Scientist: The target is a PaaD-like protein (DUF59) from Acidobacteriaceae: MPLTEAEIRDALRDVYDPELPVNIVDLGLVYKVDLAADPDAPGLVPKQKVIIDLTLTTPGCPSHAQITEQIRNRLAGLQEVSTTEVNLVWEPKWSPARISLEAQQKLGIA

The starting antibody Fv, with chains H: and L: each numbered sequentially, is: VH: QITLKESGPTLVKPTQTLTLTCTFSGFSLSTSGIAVSWIRQPPGKALEWLASIYWDDVKANNPSLKSRLTVTKDTSKNQVVLTMTNMDPVDTATYYCARVRLILPILPVLDIWGQGTLVTVSS VL: DIQMTQSPSSLSTSVGDRVTITCRASQDLAFAVAWYQQKPGKAPKLLIYAANKLQSGVASRFSGSGSGTDFTFTISSLQPEDVATYFCQQNSDLDITFGQGTKLEIK

Backbone model:
């Protein structure tokens, strides 16, 4: 069965910001998840290319390479994924309002 | 013990350029999540943020003043320098530098302030 | 740009009273508000961050609450040394905006 956007987002909850004890989905850093069939991928299992639009809490932060690598490594563990493309985006500007209610509660805010 | 101290001229003529130096000790501007900010306060009035410079050389400026402001750092000397062009009598204020920490490491707070220096702009 | 509207602009009350100061933001800040105390002739001092977290070394009579656009700062029992001007600050991004301040006096 092809993966869904929701399943990709669930997998990405294993990827954490290097500075916060909160995963990148609950921080609201994953703006978009696109899935496209990859007919050129080898093997018997149908494969999908995953395209992630990722933002960061600080525009100049060099830690984006660490987060990008963790995303690629996590999704590479899924049989249905052939490649992962991560695009850094800055619009709309990230704000703390994008942090999930659950994560806010874990941080002792809400 | 963490300290910041503002230094520079206390009297400036209209149209001149103000240069202020913040010299600090007890912390390094190479530490992740640390910045130095400049804030001013006209006598009896509200605080107005001017500019910040972060450990990774990211800069933020008050949009209403950004064409007049330049902020630079010298991490080895523990100094941050503010330059503000085309001074006018309305720019008379106490100028503070302050340490910024990124709390939860996304929220800039001004946790330690210098004593401030009064700069008067008058002909 | 994010605007912070602070009220009241001034307040006069008695020692032991509960003091409440509010800030309203022009957009949703979630929890990204800090509160500062500035005593006459002194630099500001950070009291509250992340809307409701007390800075180390700050007396427990100070507290903050609220989320989204409406934030409240409270002194549970006013002490003589609390005479100051209080400022809220939005810090949802690297651009810092202060409220206009609330001057607190004792009757």
């Amino acid at each position: 069965m092809p993966l869904t956007e929701a399943e990709i987002r669930d997998a990405l909850r294993d990827v954490y910001d290097p500075e916060l004890p909160v995963n990148i989905v609950d921080l609201g850093l994953v703006y978009k998840v696109d899935l496209a069939a990859d007919p050129d991928a080898p093997g018997l299992v149908p494969k999908q290319k995953v395209i992630i639009d990722l933002t960061l809490t600080t525009p100049g932060c060099p830690s984006h390479a660490q987060i990008t690598e963790q995303i690629r490594n996590r999704l590479a563990g899924l049989q249905e994924v052939s490649t992962t493309e991560v695009n850094l985006v800055w619009e709309p500007k990230w704000s703390p309002a994008r942090i999930s209610l659950e994560a806010q509660q874990k941080l002792g805010i809400a | 013990q963490i300290t910041l101290k503002e230094s520079g001229p206390t009297l400036v003529k209209p149209t001149q350029t103000l240069t202020l130096t913040c010299t600090f000790s007890g912390f390094s501007l190479s530490t992740s999540g640390i910045a130095v900010s400049w804030i001013r306060q006209p006598p009896g009035k509200a605080l107005e943020w001017l500019a910040s410079i972060y450990w990774d050389d990211v800069k933020a400026n008050n949009p209403s003043l950004k064409s007049r402001l330049t902020v630079t750092k010298d991490t080895s000397k523990n100094q941050v320098v503010l330059t503000m062009t085309n001074m006018d009598p309305v720019d008379t204020a106490t100028y503070y530098c302050a340490r910024v920490r990124l709390i939860l490491p996304i929220l800039p707070v001004l946790d330690i302030w210098g004593q401030g220096t009064l700069v008067t702009v008058s002909s | 740009d994010i605007q912070m509207t602070q009220s009241p602009s001034s307040l006069s009350t008695s020692v032991g009273d509960r003091v409440t100061i509010t800030c309203r933001a022009s957009q949703d800040l979630a929890f990204a508000v800090a509160w500062y105390q500035q005593k006459p002739g002194k630099a500001p001092k950070l009291l509250i961050y992340a809307a409701n977290k007390l800075q180390s070394g700050v007396a427990s009579r100070f507290s903050g609450s609220g989320s989204g656009t409406d934030f409240t700062f409270t002194i549970s029992s006013l002490q003589p040394e609390d005479v100051a001007t209080y400022f809220c600050q939005q810090n949802s991004d690297l651009d810092i905006t202060f409220g206009q301040g609330t001057k607190l006096e004792i009757k």

Colleague: All structures and binding changes here are predictions, not measurements.

Scientist: The first trial is H:D56F + H:L104F + L:K53Q + L:S92T. H:Asp56 grazes target Gly60 and Pro62, H:Leu104 rests on target Ile109, L:Lys53 hydrogen-bonds to target Gly108's backbone, and L:Ser92 meets target Pro96. Should this variant bind worse than the start?

Colleague: Yes, it is predicted to. No reliable pose emerges, so the cause is unclear. The start stays.

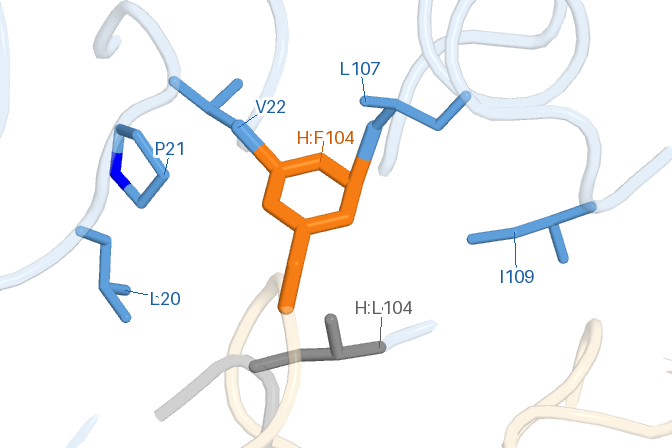
H:L104F is shown with the old side chain gray, the new one orange, and target residues including Leu20 and Ile109 blue. Here and below, any dashes link polar atoms that lie close in one sampled model; the text follows the consensus of the predictions, so the two can differ.

Scientist: L:Leu29 only brushes target Pro96. With L:L29F, does the binder become less sticky?

Colleague: Yes, less sticky in the prediction, with no dependable pose. The larger ring may disturb CDR-L1, whose next residues lie against the target.

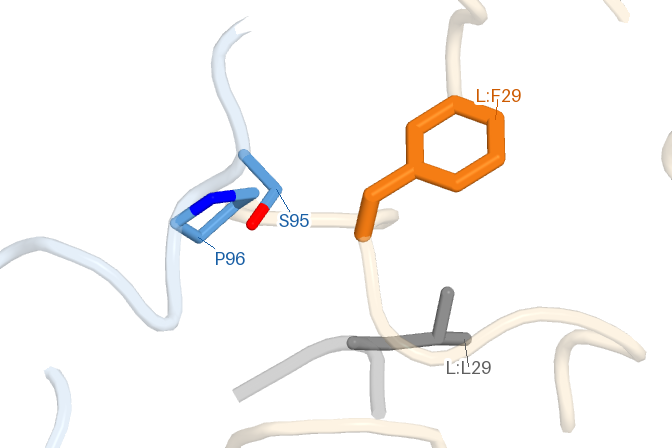
L:L29F is shown with target Ser95 and Pro96.

Scientist: Next is H:A35G + H:D56N + L:N91S + L:D93N. H:Ala35 and L:Asn91 lack steady contacts, H:Asp56 grazes the target, and L:Asp93 forms a salt bridge with target Lys93. Weaker or stronger?

Colleague: Neither, as modelled, so the start stays. The salt bridge disappears, suggesting that it contributes little or that the other substitutions compensate.

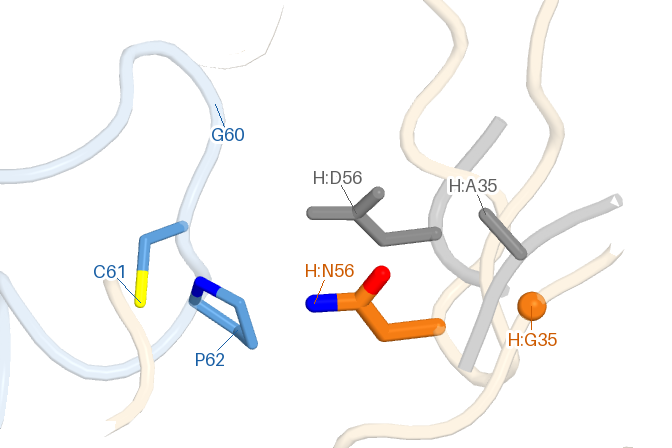
H:D56N + H:A35G is shown with target Gly60, Cys61 and Pro62.

Scientist: H:Asp56 and H:Val58 skim target Gly60, L:Asp28 skims target Ala97, and L:Lys53 bonds to target Gly108. What does H:D56T + H:V58I + L:D28E + L:K53R do to affinity?

Colleague: It leaves predicted affinity about the same and is not kept. L:Arg53 preserves the backbone bond and also leans on that glycine, while the others make marginal contact at most.

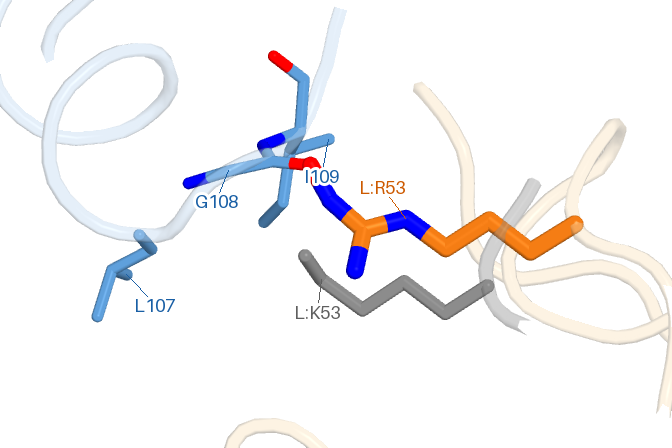
L:K53R is shown with target Leu107, Gly108 and Ile109.

Scientist: L:Phe31 nestles against target Pro96, Ile99, Gln104 and Ile109, and L:Ala32 touches the same proline. What's L:F31N + L:A32T likely to do to binding?

Colleague: Likely diminish it greatly, and the prediction yields no trustworthy pose. Polar asparagine probably replaces the ring poorly on this largely hydrophobic patch, though threonine could also crowd the proline.

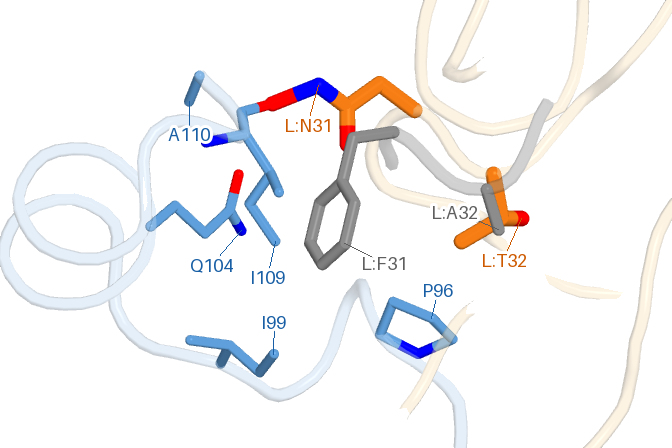
L:F31N + L:A32T is shown with target Pro96, Ile99, Gln104 and Ile109.

Scientist: L:Ala30 sits against target Pro96 and Ala97, and L:Lys53 has its backbone bond. Should L:A30F + L:K53Y bind worse than the best design so far?

Colleague: Yes, far worse by prediction, with no settled pose. Phenylalanine may not fit the alanine's space, or tyrosine may forfeit the bond.

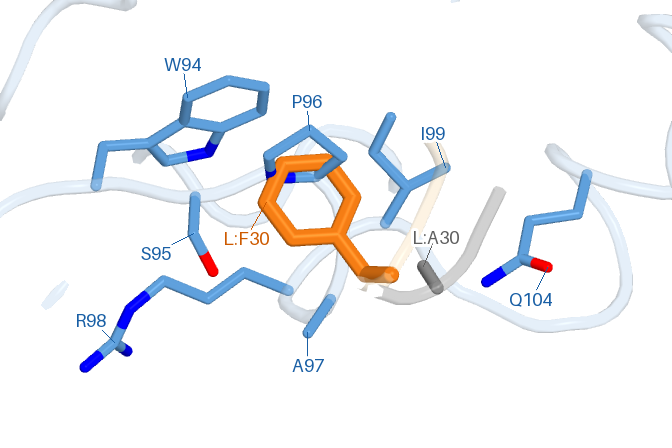
L:A30F is laid onto the earlier design's pose, with target residues including Pro96 and Ala97.

Scientist: L:A30I + L:A50M changes that alanine again, along with L:Ala50, which has no steady contact. Does the binder become less sticky?

Colleague: Yes, it is expected to, and the pose is again uncertain. Both bulky replacements suggest limited room at L:Ala30, but neither comes alone.

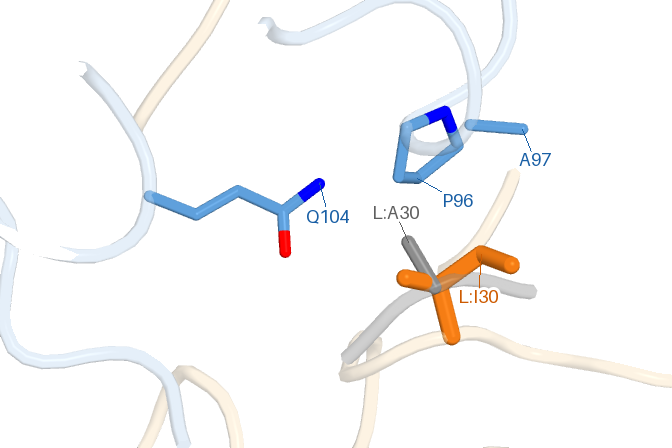
L:A30I is shown with target Pro96, Ala97 and Gln104.

Scientist: H:Ile106, in CDR-H3, contacts target Thr57 and Trp94, while L:Ser92 meets target Pro96. Weaker or stronger with H:I106F + L:S92A?

Colleague: Much stronger, as computed, making this the best design so far. H:Phe106 keeps those contacts and adds target Leu20, Pro96 and Ile99, while L:Ala92 only brushes the surface. The ring plausibly fills a hydrophobic pocket more completely, although the gain belongs to the pair.

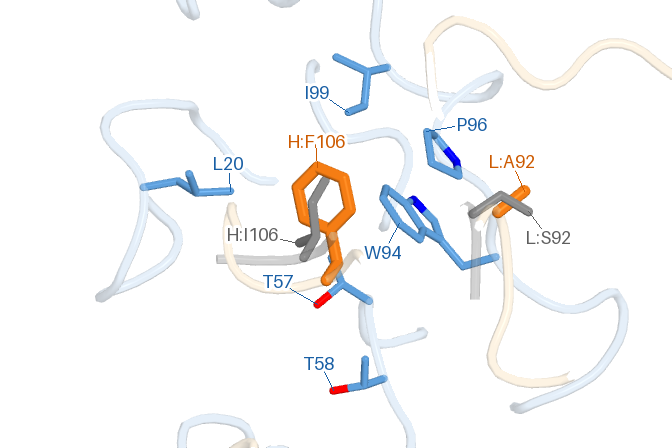
H:I106F + L:S92A is shown with target Leu20, Thr57, Trp94, Pro96 and Ile99.

Scientist: On that design, H:Pro105 lies against target Glu19 and Leu20. What does H:P105G do to affinity?

Colleague: It raises predicted affinity and is carried forward. Glycine merely grazes target Thr57 and Thr58, but L:Ala92 now settles onto target Pro96. Releasing proline's backbone constraint may let the interface seat better.

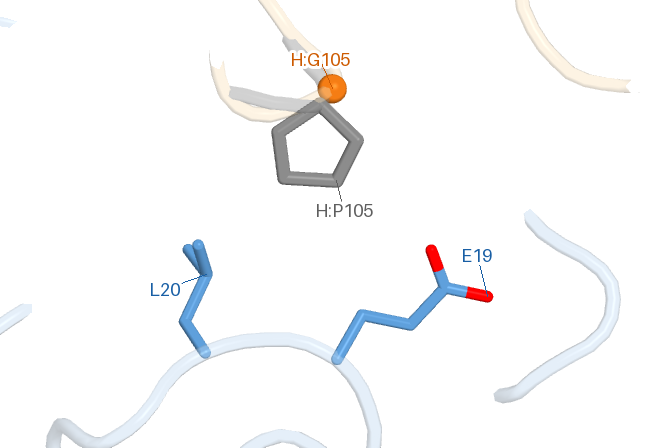
H:P105G is shown with target Glu19 and Leu20.

Scientist: H:Asp56 now skims target Pro59 and Gly60. What's H:D56N alone likely to do?

Colleague: Likely nothing much to computed binding, so it is set aside. H:Asn56 hydrogen-bonds to target Gly60's backbone, but H:Leu104 loses its packing against target Ile109. Those changes may cancel.

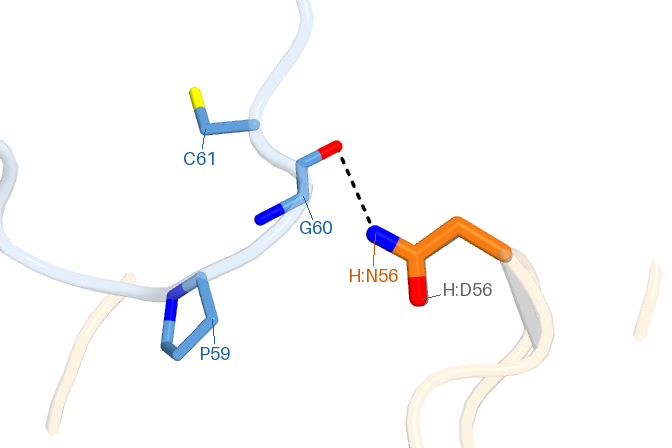
H:D56N is shown with target Pro59, Gly60 and Cys61.

Scientist: H:Phe106 occupies its pocket, and L:Ala92 touches target Pro96. Should H:F106W + L:A92M bind worse than the best design so far?

Colleague: Yes, it is predicted to be far worse, without a credible pose. Both side chains grow beside the same proline, so overcrowding is plausible.

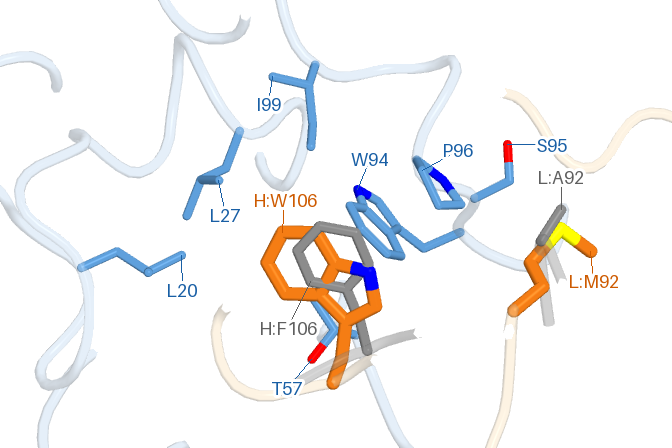
H:F106W + L:A92M is shown with target residues including Leu20, Trp94 and Pro96.

Scientist: H:I34M + H:F106I changes H:Ile34, which has no steady contact, and returns the pocket residue to isoleucine. Is the binder less sticky?

Colleague: Yes, far less, as modelled. H:Ile106 retains only target Thr57 and Trp94, although L:Leu94 picks up target Thr58. H:Met34 makes no steady contact, so losing the ring is the likelier cause.

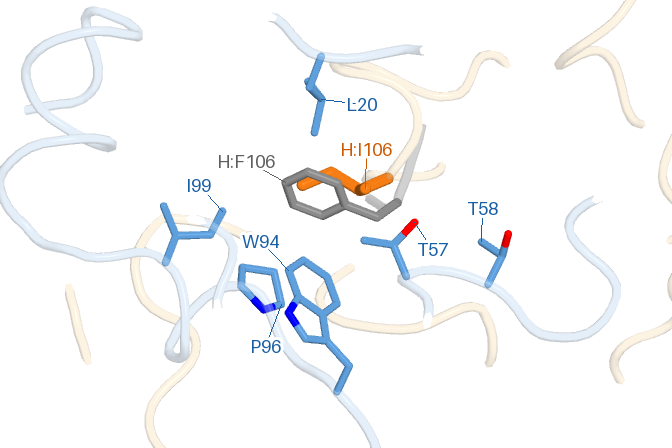
H:F106I is shown with target Leu20, Thr57, Trp94, Pro96 and Ile99.

Scientist: Now H:S32K + H:G33N + H:D56N + L:D93H. H:Ser32 and H:Gly33 lack steady contacts, H:Asp56 skims the target, and L:Asp93 pairs with target Lys93. Weaker or stronger?

Colleague: Stronger in the prediction, and all are kept. H:Lys32 forms a salt bridge with target Glu19, and H:Asn56 bonds to target Gly60's backbone. L:His93 trades the old salt bridge for packing against target Lys93 and Ser95 and a hydrogen bond to target Trp94's backbone. H:Asn33 has no steady contact, and L:Ala92 loosens from target Pro96. Since H:D56N alone changes little, the lysine and histidine are plausible contributors, though neither is isolated.

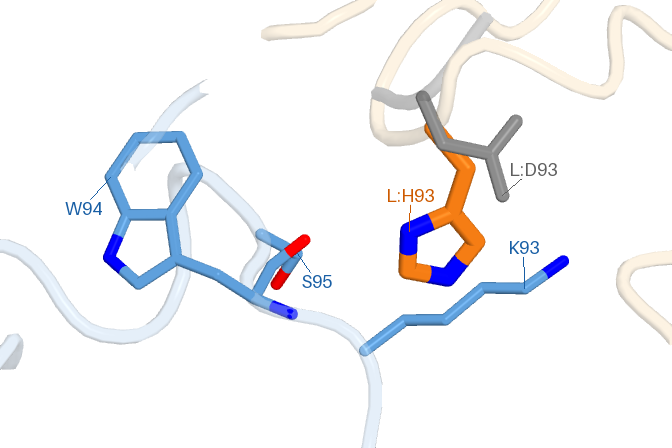
L:D93H is shown with target Lys93, Trp94 and Ser95.

Scientist: H:F106L + L:F31W replaces both rings touching target Pro96 and Ile99. What does that do to affinity?

Colleague: It sharply reduces expected affinity. H:Leu106 loses both of those residues, L:Trp31 loses target Ile99 and Gln104, and H:Asn56 loses its backbone bond. Shape seems to matter here, beyond hydrophobicity alone.

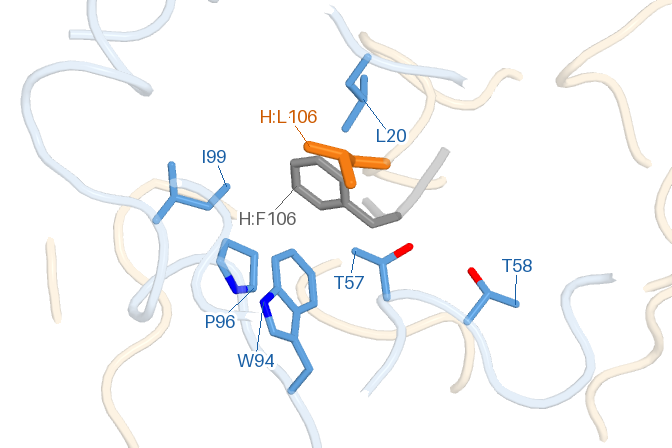
H:F106L is shown with target Leu20, Thr57, Trp94, Pro96 and Ile99.

Scientist: H:Val58 rests on target Pro59, L:Phe31 covers its patch, and L:Leu29 and L:Ala92 brush target Pro96. What's H:V58W + L:L29V + L:F31A + L:A92T likely to do?

Colleague: Likely diminish binding, by prediction. L:Ala31 retains only target Ile109, and L:Val29 has no steady contact. H:Trp58 keeps target Pro59, L:Thr92 meets target Pro96, and H:Phe106 gains target Ile109, but these apparently cannot offset the losses.

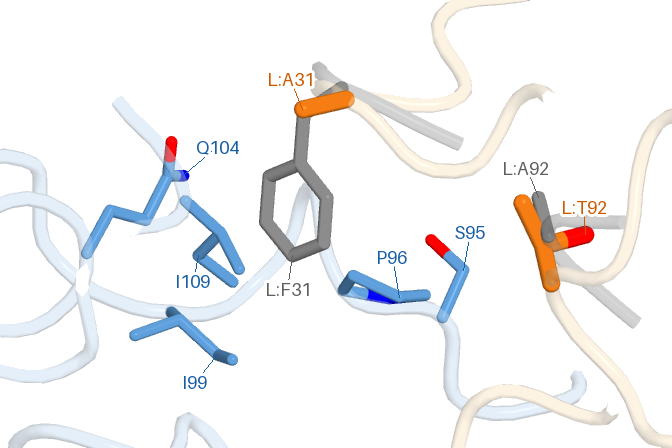
L:F31A + L:A92T is shown with target Pro96, Ile99, Gln104 and Ile109.

Scientist: Which design is best overall?

Colleague: The one carrying H:S32K + H:G33N + H:D56N + H:P105G + H:I106F + L:S92A + L:D93H. It has a confident modelled interface and is predicted to bind far better than the start: VH: QITLKESGPTLVKPTQTLTLTCTFSGFSLSTKNIAVSWIRQPPGKALEWLASIYWNDVKANNPSLKSRLTVTKDTSKNQVVLTMTNMDPVDTATYYCARVRLILGFLPVLDIWGQGTLVTVSS VL: DIQMTQSPSSLSTSVGDRVTITCRASQDLAFAVAWYQQKPGKAPKLLIYAANKLQSGVASRFSGSGSGTDFTFTISSLQPEDVATYFCQQNAHLDITFGQGTKLEIK

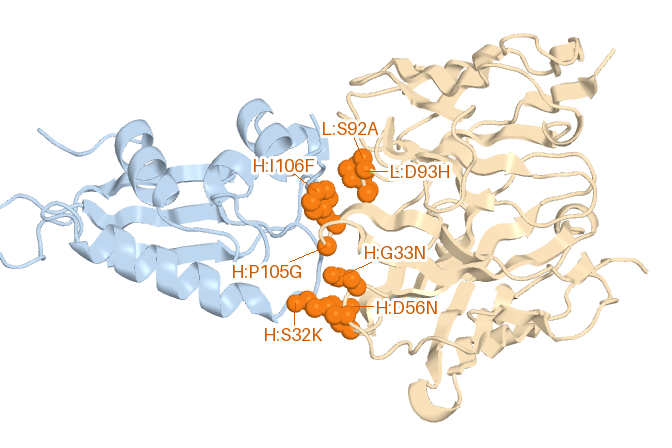
The final complex has the target pale blue and the binder pale orange, with side chains that differ from the start as orange spheres.

Scientist: So what does this target want from a binder?

Colleague: The predictions favor a hydrophobic core around target Pro96 and Ile99, with H:Phe106 extending to target Leu20, Thr57 and Trp94, and L:Phe31 to target Gln104 and Ile109. Nonpolar H:Leu104 adds packing, flexible H:Gly105 outperforms proline, and small side chains seem to suit L:30 and L:92.

Around that core, the favored design pairs H:Lys32 with target Glu19 and L:Asp95 with target Lys93, while H:Asn56, L:Lys53 and L:His93 hydrogen-bond to the target's backbone. An extra hydrogen bond alone need not help. The predictions argue against replacing either phenylalanine or adding bulk at L:29, L:30 or L:92, though most of that evidence comes from combined substitutions.